The target is a transcriptional regulator of the TetR family from an actinomycete, possibly a single domain of the full protein. Proteins of this family are typically repressors that release DNA when a small molecule binds.

Target sequence: MPKDKTQSHELVMRAAKEEFLELGYEKASMRSIAEKAGLTGGALYKHFASKEEMFSALIDPVFEEMVRFYREQTNRSRHVLLAEGVDAFEQASAESSQLLLKFVYSHFDEFQLMFHAPQGTKYADIRERMVQMEMESSQGQERVVKDDPTDDPGFSEDLKHIFFTMSLVPLFEIIEHRYRYDEAKRIVAVISEAQNYAWSRMLALSKESNGSS

The binder is a 63-residue miniprotein with two interface helices and a short C-terminal tail.

Starting binder sequence: MKNLTPEEKARKEERTRKLKAILDNQDEELDEAEKAGGDSEEEDMILALVLFFRYLMGLYPVN

Modelled complex:
Amino acid sequence: MPKDKTQSHELVMRAAKEEFLELGYEKASMRSIAEKAGLTGGALYKHFASKEEMFSALIDPVFEEMVRFYREQTNRSRHVLLAEGVDAFEQASAESSQLLLKFVYSHFDEFQLMFHAPQGTKYADIRERMVQMEMESSQGQERVVKDDPTDDPGFSEDLKHIFFTMSLVPLFEIIEHRYRYDEAKRIVAVISEAQNYAWSRMLALSKESNGSS
Amino acid sequence: MKNLTPEEKARKEERTRKLKAILDNQDEELDEAEKAGGDSEEEDMILALVLFFRYLMGLYPVN
Repeated sequence: MPKDKTQSHELVMRAAKEEFLELGYEKASMRSIAEKAGLTGGALYKHFASKEEMFSALIDPVFEEMVRFYREQTNRSRHVLLAEGVDAFEQASAESSQLLLKFVYSHFDEFQLMFHAPQGTKYADIRERMVQMEMESSQGQERVVKDDPTDDPGFSEDLKHIFFTMSLVPLFEIIEHRYRYDEAKRIVAVISEAQNYAWSRMLALSKESNGSS
Repeated sequence: MKNLTPEEKARKEERTRKLKAILDNQDEELDEAEKAGGDSEEEDMILALVLFFRYLMGLYPVN
């Protein structure tokens, strides 16, 4: 019966997610997942060829939706920026920030799996890799918007690295320690404002040093 | 109603230009990463997560 296969797939996905969340990737096993799903090992392999394929099937759809949602929000904010200016953009971005946080909480289990993924998966070392990528992306942005070639980024580069590392920590901590959604909303709002103030002040201090020439 | 001085208007126009350039560049980076495929699939994921979290935290280098 066709609906038996659909129900079996949903049971497999639920069992896999429970196993990975309980035991972690390395201790999770295809045999244990099959048992949780009420399937033989052979029947499980009809759904997935490997533990790695199963793990990716849980996370990849969330990643794809995350990218689509991100692009929707930035397109909206870009439209606001061009139509209504910077002050309206900042307000729209604050609203989008809370929507993106809601997305994280709608998929909180998958973000847990992602951030605890072991060596040998494409998700390994995700926190460290995000910090390094943040530095690379920021450097590209700086070149695009930099108007004065005499600006000295040496001190700014060191501060940017420290600042980017710090800027990701609140979300890493929220996910790691499973903060409640209402607590996370308050934390993000407060810290995001503080970080933007600190960043703006850092830029001003950097320009004062360069402007003395 | 705000009647901006010429100086204030120029500052807002410059910030608008910089923010637009940042947003466009982020879209291009993400588009290029997605087209690369293969070996860069993991980099695509990391870049998308970084951009998502940066936007979530409201952190822009020109603010």

The site lies mostly on target helices. Its centre is greasy, lined by residues such as F63, M66, L100, F103, M130, L171 and V188, while charged residues including R71, R78, E90, K122, R129 and E134 are scattered around it. Helix 1 of the starting binder (K12 to E34) met mainly the charged parts, helix 2 (E41 to M57) filled the greasy centre, and the tail (G58 to P61) reached F89, F163 and W199. Every structure and every outcome here was computed by a prediction model, not measured in an assay, so whether any of these designs really binds is unknown.

The first design combined L49->K, F52->Y and L59->K. In the starting binder, L49 sat against M66, M114, I126 and M130 of the target; F52 against M66, L100, F103 and V104; and tail residue L59 against F163, F164 and W199. The predicted outcome of the three mutations for engagement of the target was a large loss, so the starting binder remained the current lead. The model gave no reliable placement, so new contacts cannot be read. Two lysines facing greasy surroundings are a plausible cause, though the three changes were not separated.

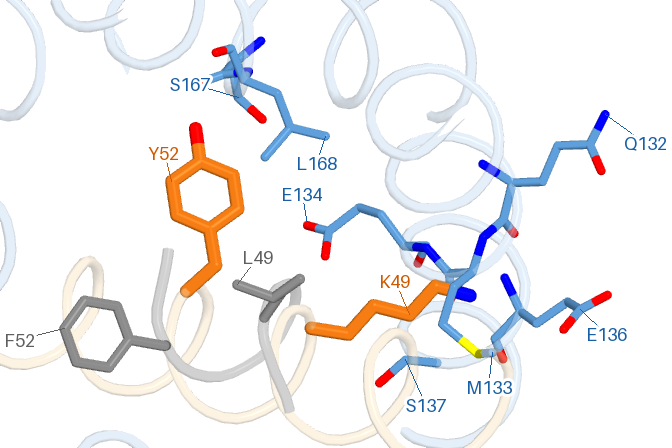
L49->K and F52->Y laid onto the earlier design's pose, near target residues M133, E134, S137 and L168 (old side chains gray, new ones orange, target residues blue). Each close-up shows one of several predicted models, with close polar atoms joined by dashes; the text goes by what most predictions agree on, which may be fewer bonds.

The second design carried R54->K, Y55->F and L59->M. On helix 2, R54 paired with E134 and hydrogen-bonded to S137, while Y55 packed among Y70, Q73, T74, S96 and L100 and hydrogen-bonded to S77 and the backbone of Q73. L59 was still in its tail pocket. With all three mutations, the binder was expected to bind more tightly, and it became the current lead. K54 kept the salt bridge to E134, F55 kept the ring contacts without the hydrogen bonds, and M59 touched F163, F164 and S167. Perhaps the mostly greasy surroundings suit a ring without a hydroxyl, but no single change can claim the gain.

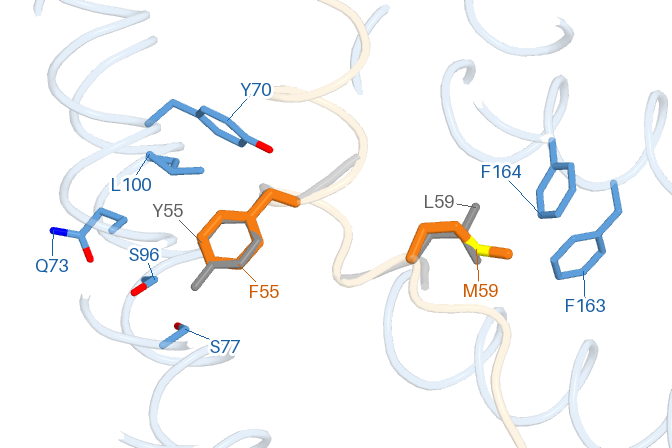
Y55->F and L59->M beside target residues Y70, Q73, S77, L100, F163 and F164.

The third design joined E14->D, E42->M and F52->Q. E14, on helix 1, had no steady contact in the lead; E42, on helix 2, leaned on K122 and formed a salt bridge with R129; F52 occupied its greasy pocket. This binder was predicted to bind more weakly than the current lead, which stayed. D14 came near D147, another acid. M42 touched K122 and Y123 but lost the salt bridge, and Q52 hydrogen-bonded to the backbone of M66 while losing F103 and V104. A polar side chain probably suits that pocket poorly, though the mutations came together.

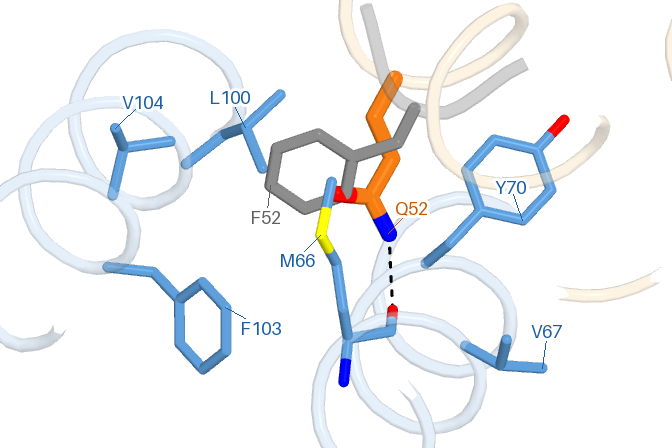
F52->Q near target residues M66, Y70, L100, F103 and V104.

The fourth design held R17->K, E42->M and L47->D. R17 paired with D147, E42 with R129, and L47 rested on M133. The predicted verdict on the trio was detrimental, and the lead was unchanged. K17 made no steady contact, M42 again lost its salt bridge, and D47 exchanged M133 for a salt bridge with R143. The new ion pair apparently did not make up for the lost contacts.

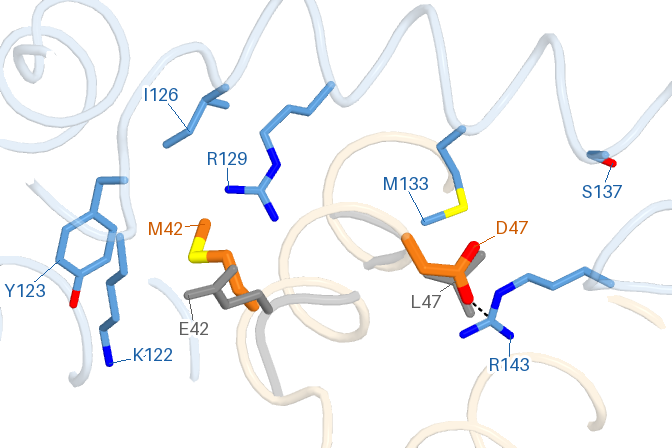
E42->M and L47->D near target residues K122, R129, M133 and R143.

The fifth design was a single mutation, F55->N, at the ring position among Y70, Q73, T74, S77, S96 and L100. Predicted binding held level, and the lead was kept. N55 touched only Y70. The contacts do not explain why so large a loss of packing cost nothing.

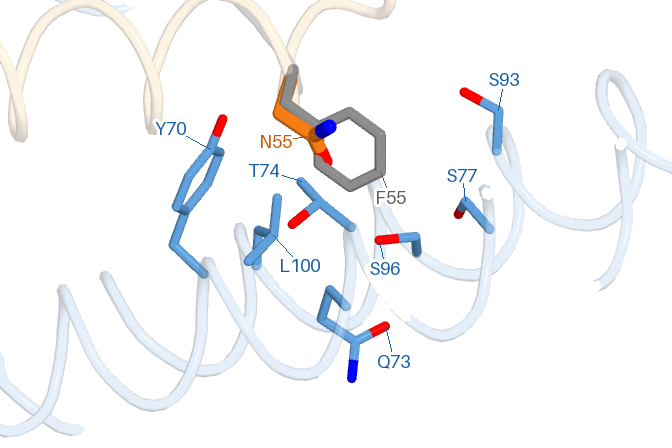
F55->N near target residues Y70, Q73, T74, S96 and L100.

The sixth design changed G58->R at the start of the tail, where the glycine's backbone hydrogen-bonded to N196. For binding to the target, the mutation was predicted to be inconsequential, and the lead stayed. R58 formed salt bridges with E90 and E193, hydrogen-bonded to S93 and the backbone of E90, and lay against A94, S97 and S192. The opposite charges match, yet these contacts brought no predicted gain by themselves.

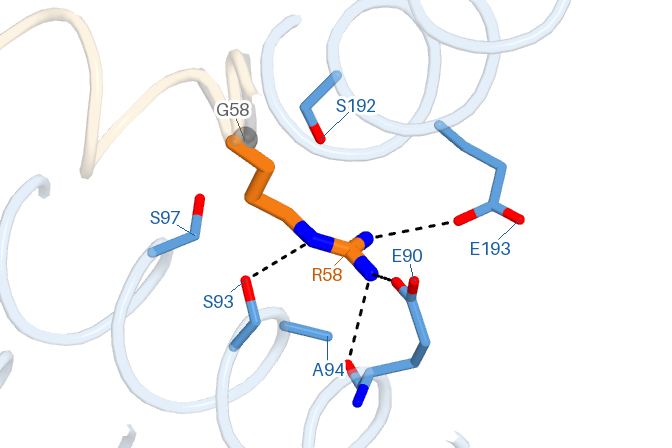
G58->R among target residues E90, S93, A94, S97 and E193.

The seventh design tested N25->F on helix 1, where N25 touched V144. The predicted outcome for engagement of the target was an improvement, and F25 entered the lead. The new ring met G140 and Q141 as well as V144. A larger, greasier side chain probably covers this patch better, and here the mutation stood alone.

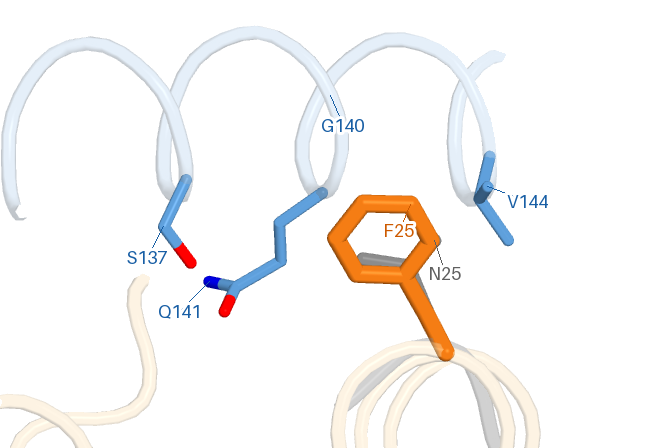
N25->F against target residues G140, Q141 and V144.

The eighth design put E43->K, L47->Y and F53->L into helix 2. E43 only grazed M133, L47 rested on the same residue, and F53 filled a pocket formed by F115, M130, L168, L171 and F172. With these mutations the binder was expected to bind less tightly, so the lead stayed. K43 and Y47 both touched M133, while L53 reached only M130 and L171. The smaller side chain probably left the pocket underfilled, but its share of the loss is unproven.

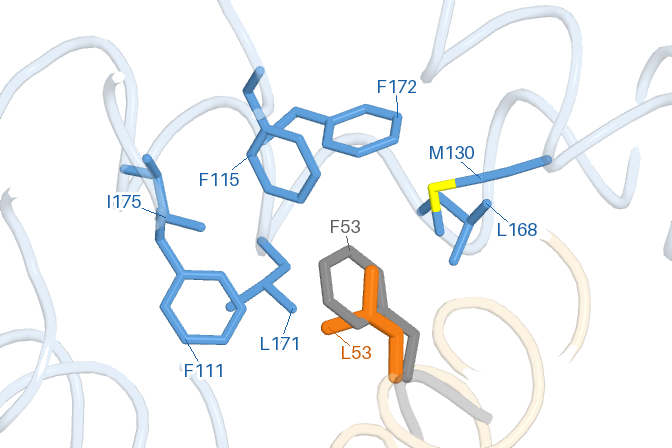
F53->L near target residues F115, M130, L168, L171 and F172.

The ninth design changed K18->R on helix 1, where K18 lay against V145. This binder was predicted to bind as strongly as the current lead, which was retained. R18 kept the same contact and the same charge, which fits the result.

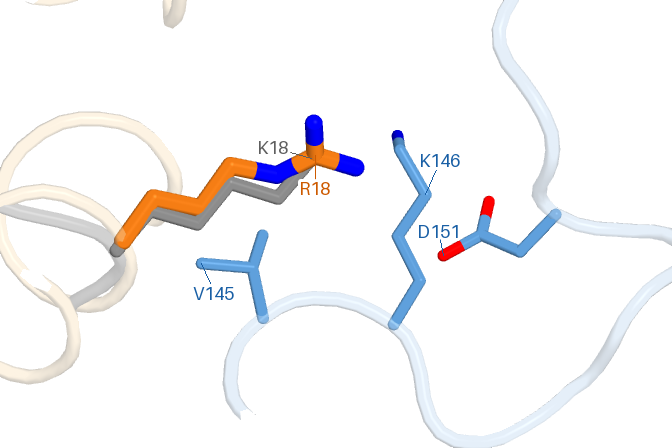
K18->R near target residues V145, K146 and D151.

The tenth design changed R15->K, also on helix 1, where R15 touched V86 and paired with E90. The predicted verdict was inconsequential, and R15 stayed in the lead. K15 preserved both contacts, as its like charge would suggest.

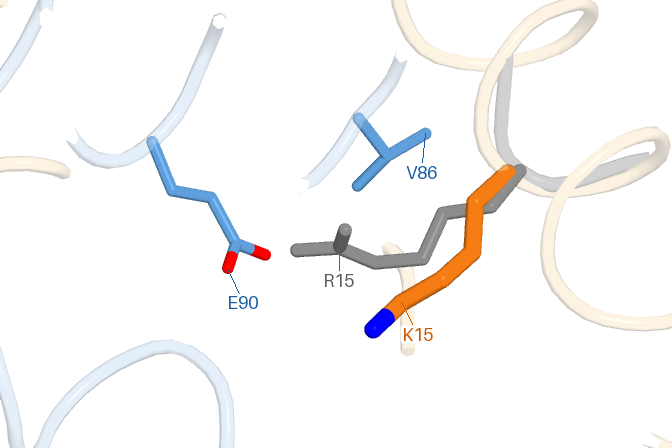
R15->K beside target residues V86 and E90.

The eleventh design returned to the tail with G58->Q, again replacing the glycine whose backbone bonded to N196. Predicted binding held, with no change of lead. Q58 hydrogen-bonded to S192 and the backbone of A94 and touched S97. As with arginine, extra contacts did not translate into a predicted gain.

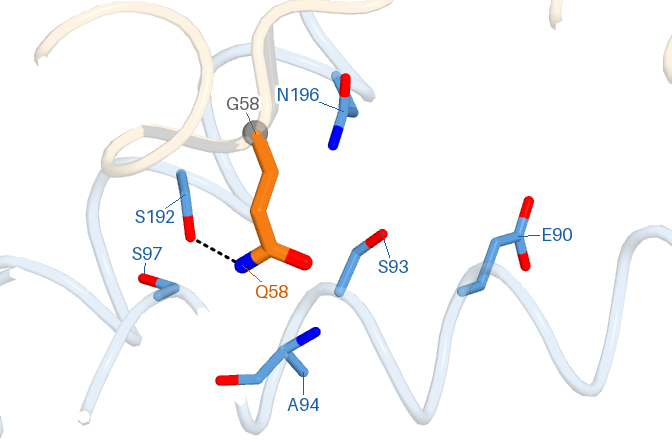
G58->Q near target residues A94, S97, S192 and N196.

The twelfth design placed histidine at the same position, G58->H. For binding to the target this too was predicted to be inconsequential, and the glycine remained. H58 lay against S93 and A94 and hydrogen-bonded to the backbone of A94, so the position again looked tolerant.

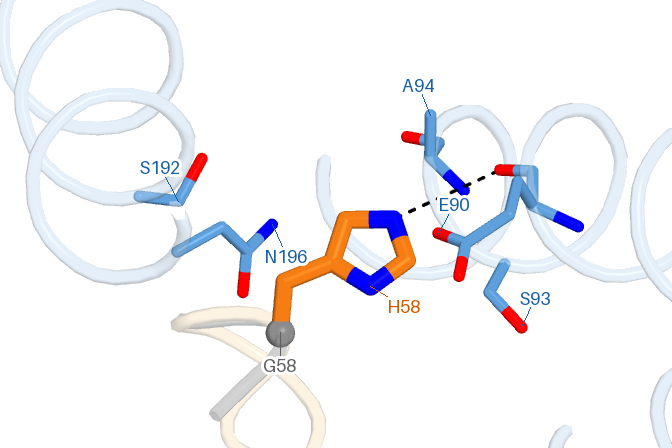
G58->H near target residues S93, A94, S192 and N196.

The thirteenth design paired M45->Q with P61->A. M45, on helix 2, packed against F63 and Y123; P61, in the tail, touched F164 and W199 and hydrogen-bonded to W199 through its backbone. The predicted outcome was no change, and the lead stood. Q45 kept F63 and hydrogen-bonded to D60, K122 and Y123 of the target, whereas A61 made only slight contact with N196. New polar contacts may have offset the weaker tail, but the pair was not separated.

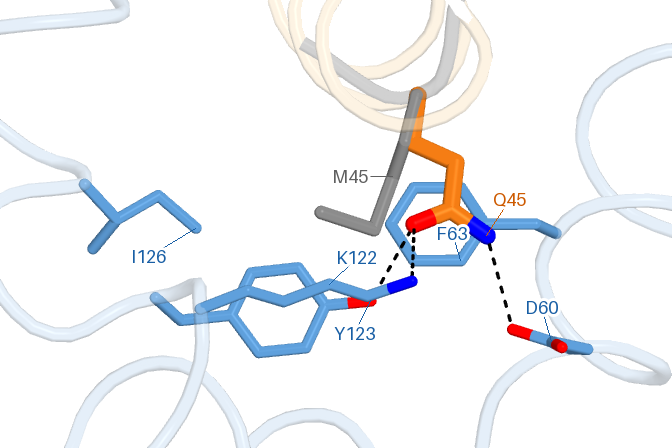
M45->Q near target residues D60, F63, K122 and Y123.

The fourteenth design combined L23->G, L49->F and M57->L. L23, on helix 1, packed against R78 and F89; L49 sat among M66, M114, I126 and M130; M57, near the end of helix 2, met P170, L171, V188, I191 and S192. With the three mutations the binder was expected to bind less tightly, and the lead was unchanged. G23 kept only a backbone hydrogen bond to R78. F49 held its old contacts and added F63 and Y123, while L57 touched L168 and bonded to S192 through its backbone. Lost greasy contact at 23 and 57 is the likelier cause.

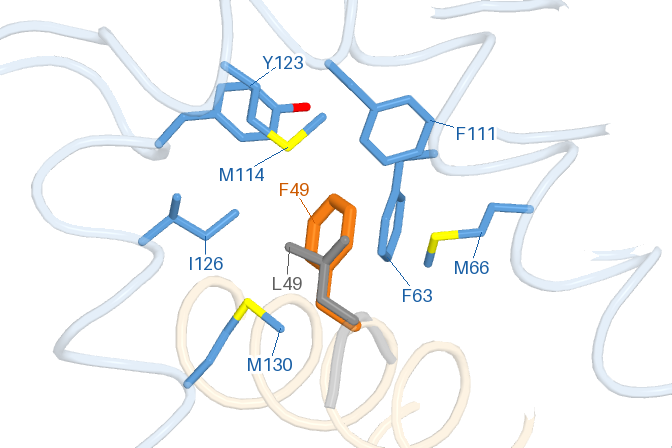
L49->F among target residues F63, M66, M114, Y123, I126 and M130.

The fifteenth design joined D44->Y to G58->R. D44, on helix 2, made slight contact with F63, and G58 had its backbone bond to N196. This binder was predicted to bind more strongly than the current lead and replaced it. Y44 packed against F63, and R58 regained its salt bridges with E90 and E193. An aromatic residue probably suits F63 better than an acid does. Since G58->R alone had been neutral in an earlier lead, Y44 may matter more, but it was never tested alone.

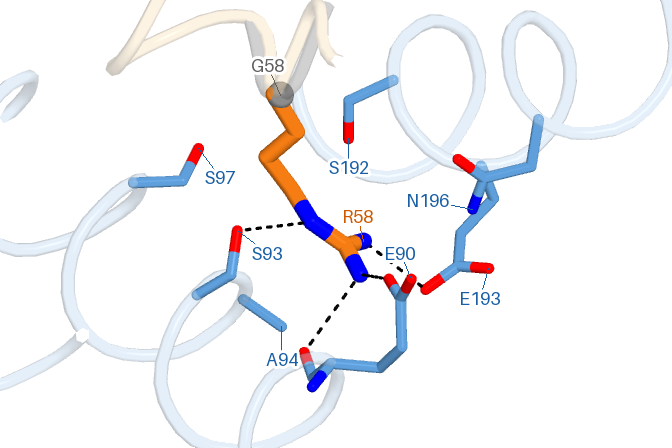
G58->R among target residues E90, S93, A94, S192 and E193.

The sixteenth design carried R15->Y and Q26->N, both on helix 1. R15 paired with E90 and touched V86; Q26 hydrogen-bonded to Q141. The predicted verdict was strongly detrimental, so the lead stood. No dependable placement emerged, and new contacts cannot be described. Loss of the positive charge facing E90 may have contributed, since lysine there had been harmless.

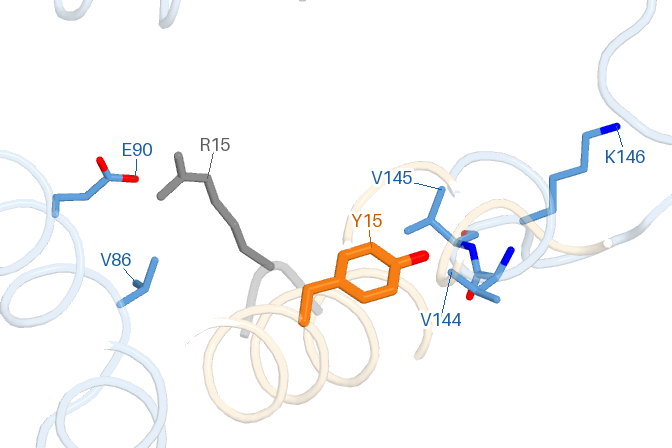
R15->Y laid onto the earlier design's pose, near target residues V86, E90 and V145.

The overall best was therefore the fifteenth design, predicted to be far better than the starting binder. It carries N25->F, D44->Y, R54->K, Y55->F, G58->R and L59->M.

Final binder sequence: MKNLTPEEKARKEERTRKLKAILDFQDEELDEAEKAGGDSEEEYMILALVLFFKFLMRMYPVN

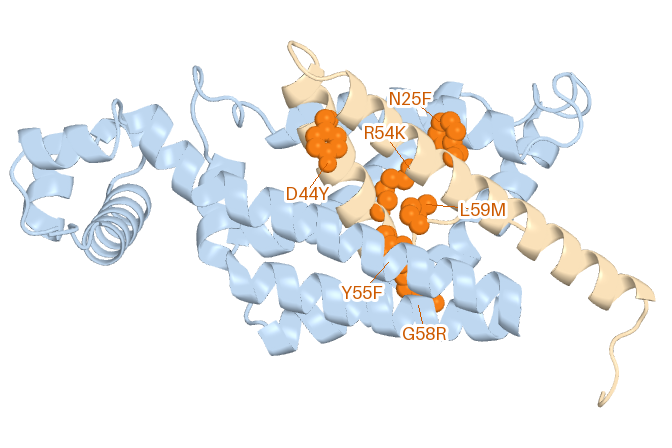
The whole final complex, with the target pale blue, the binder pale orange and the side chains that differ from the start shown as orange spheres.

What the predictions favor for this target is a greasy helix 2 framed by well-matched charges. L49, F52, F53 and M57 fill the central pockets, and the designs that altered them all fared worse, though always with other changes present. Large hydrophobic side chains are the safer choice there, and lysine at 49 or glutamine at 52 is best avoided. L47 is similar: neither aspartate nor tyrosine appeared in a successful design. In the tail, position 59 accepted methionine in a design that gained and lysine in one that failed badly.

On helix 1, position 25 gives the clearest lesson, because phenylalanine helped by itself against G140, Q141 and V144. Position 15 calls for a positive charge facing E90, with arginine and lysine equivalent, and position 18 tolerates either as well. E42 is worth keeping opposite R129, since both designs with methionine there lost that salt bridge and ranked lower, again in company. An aromatic residue at 44, near F63, looks promising but unproven alone.

Two positions urge caution about counting contacts. At 58, glycine, arginine, glutamine and histidine were equivalent when tested singly, and at 55 asparagine matched phenylalanine despite touching far less. A new contact is a reason to test a mutation, not proof that it helps.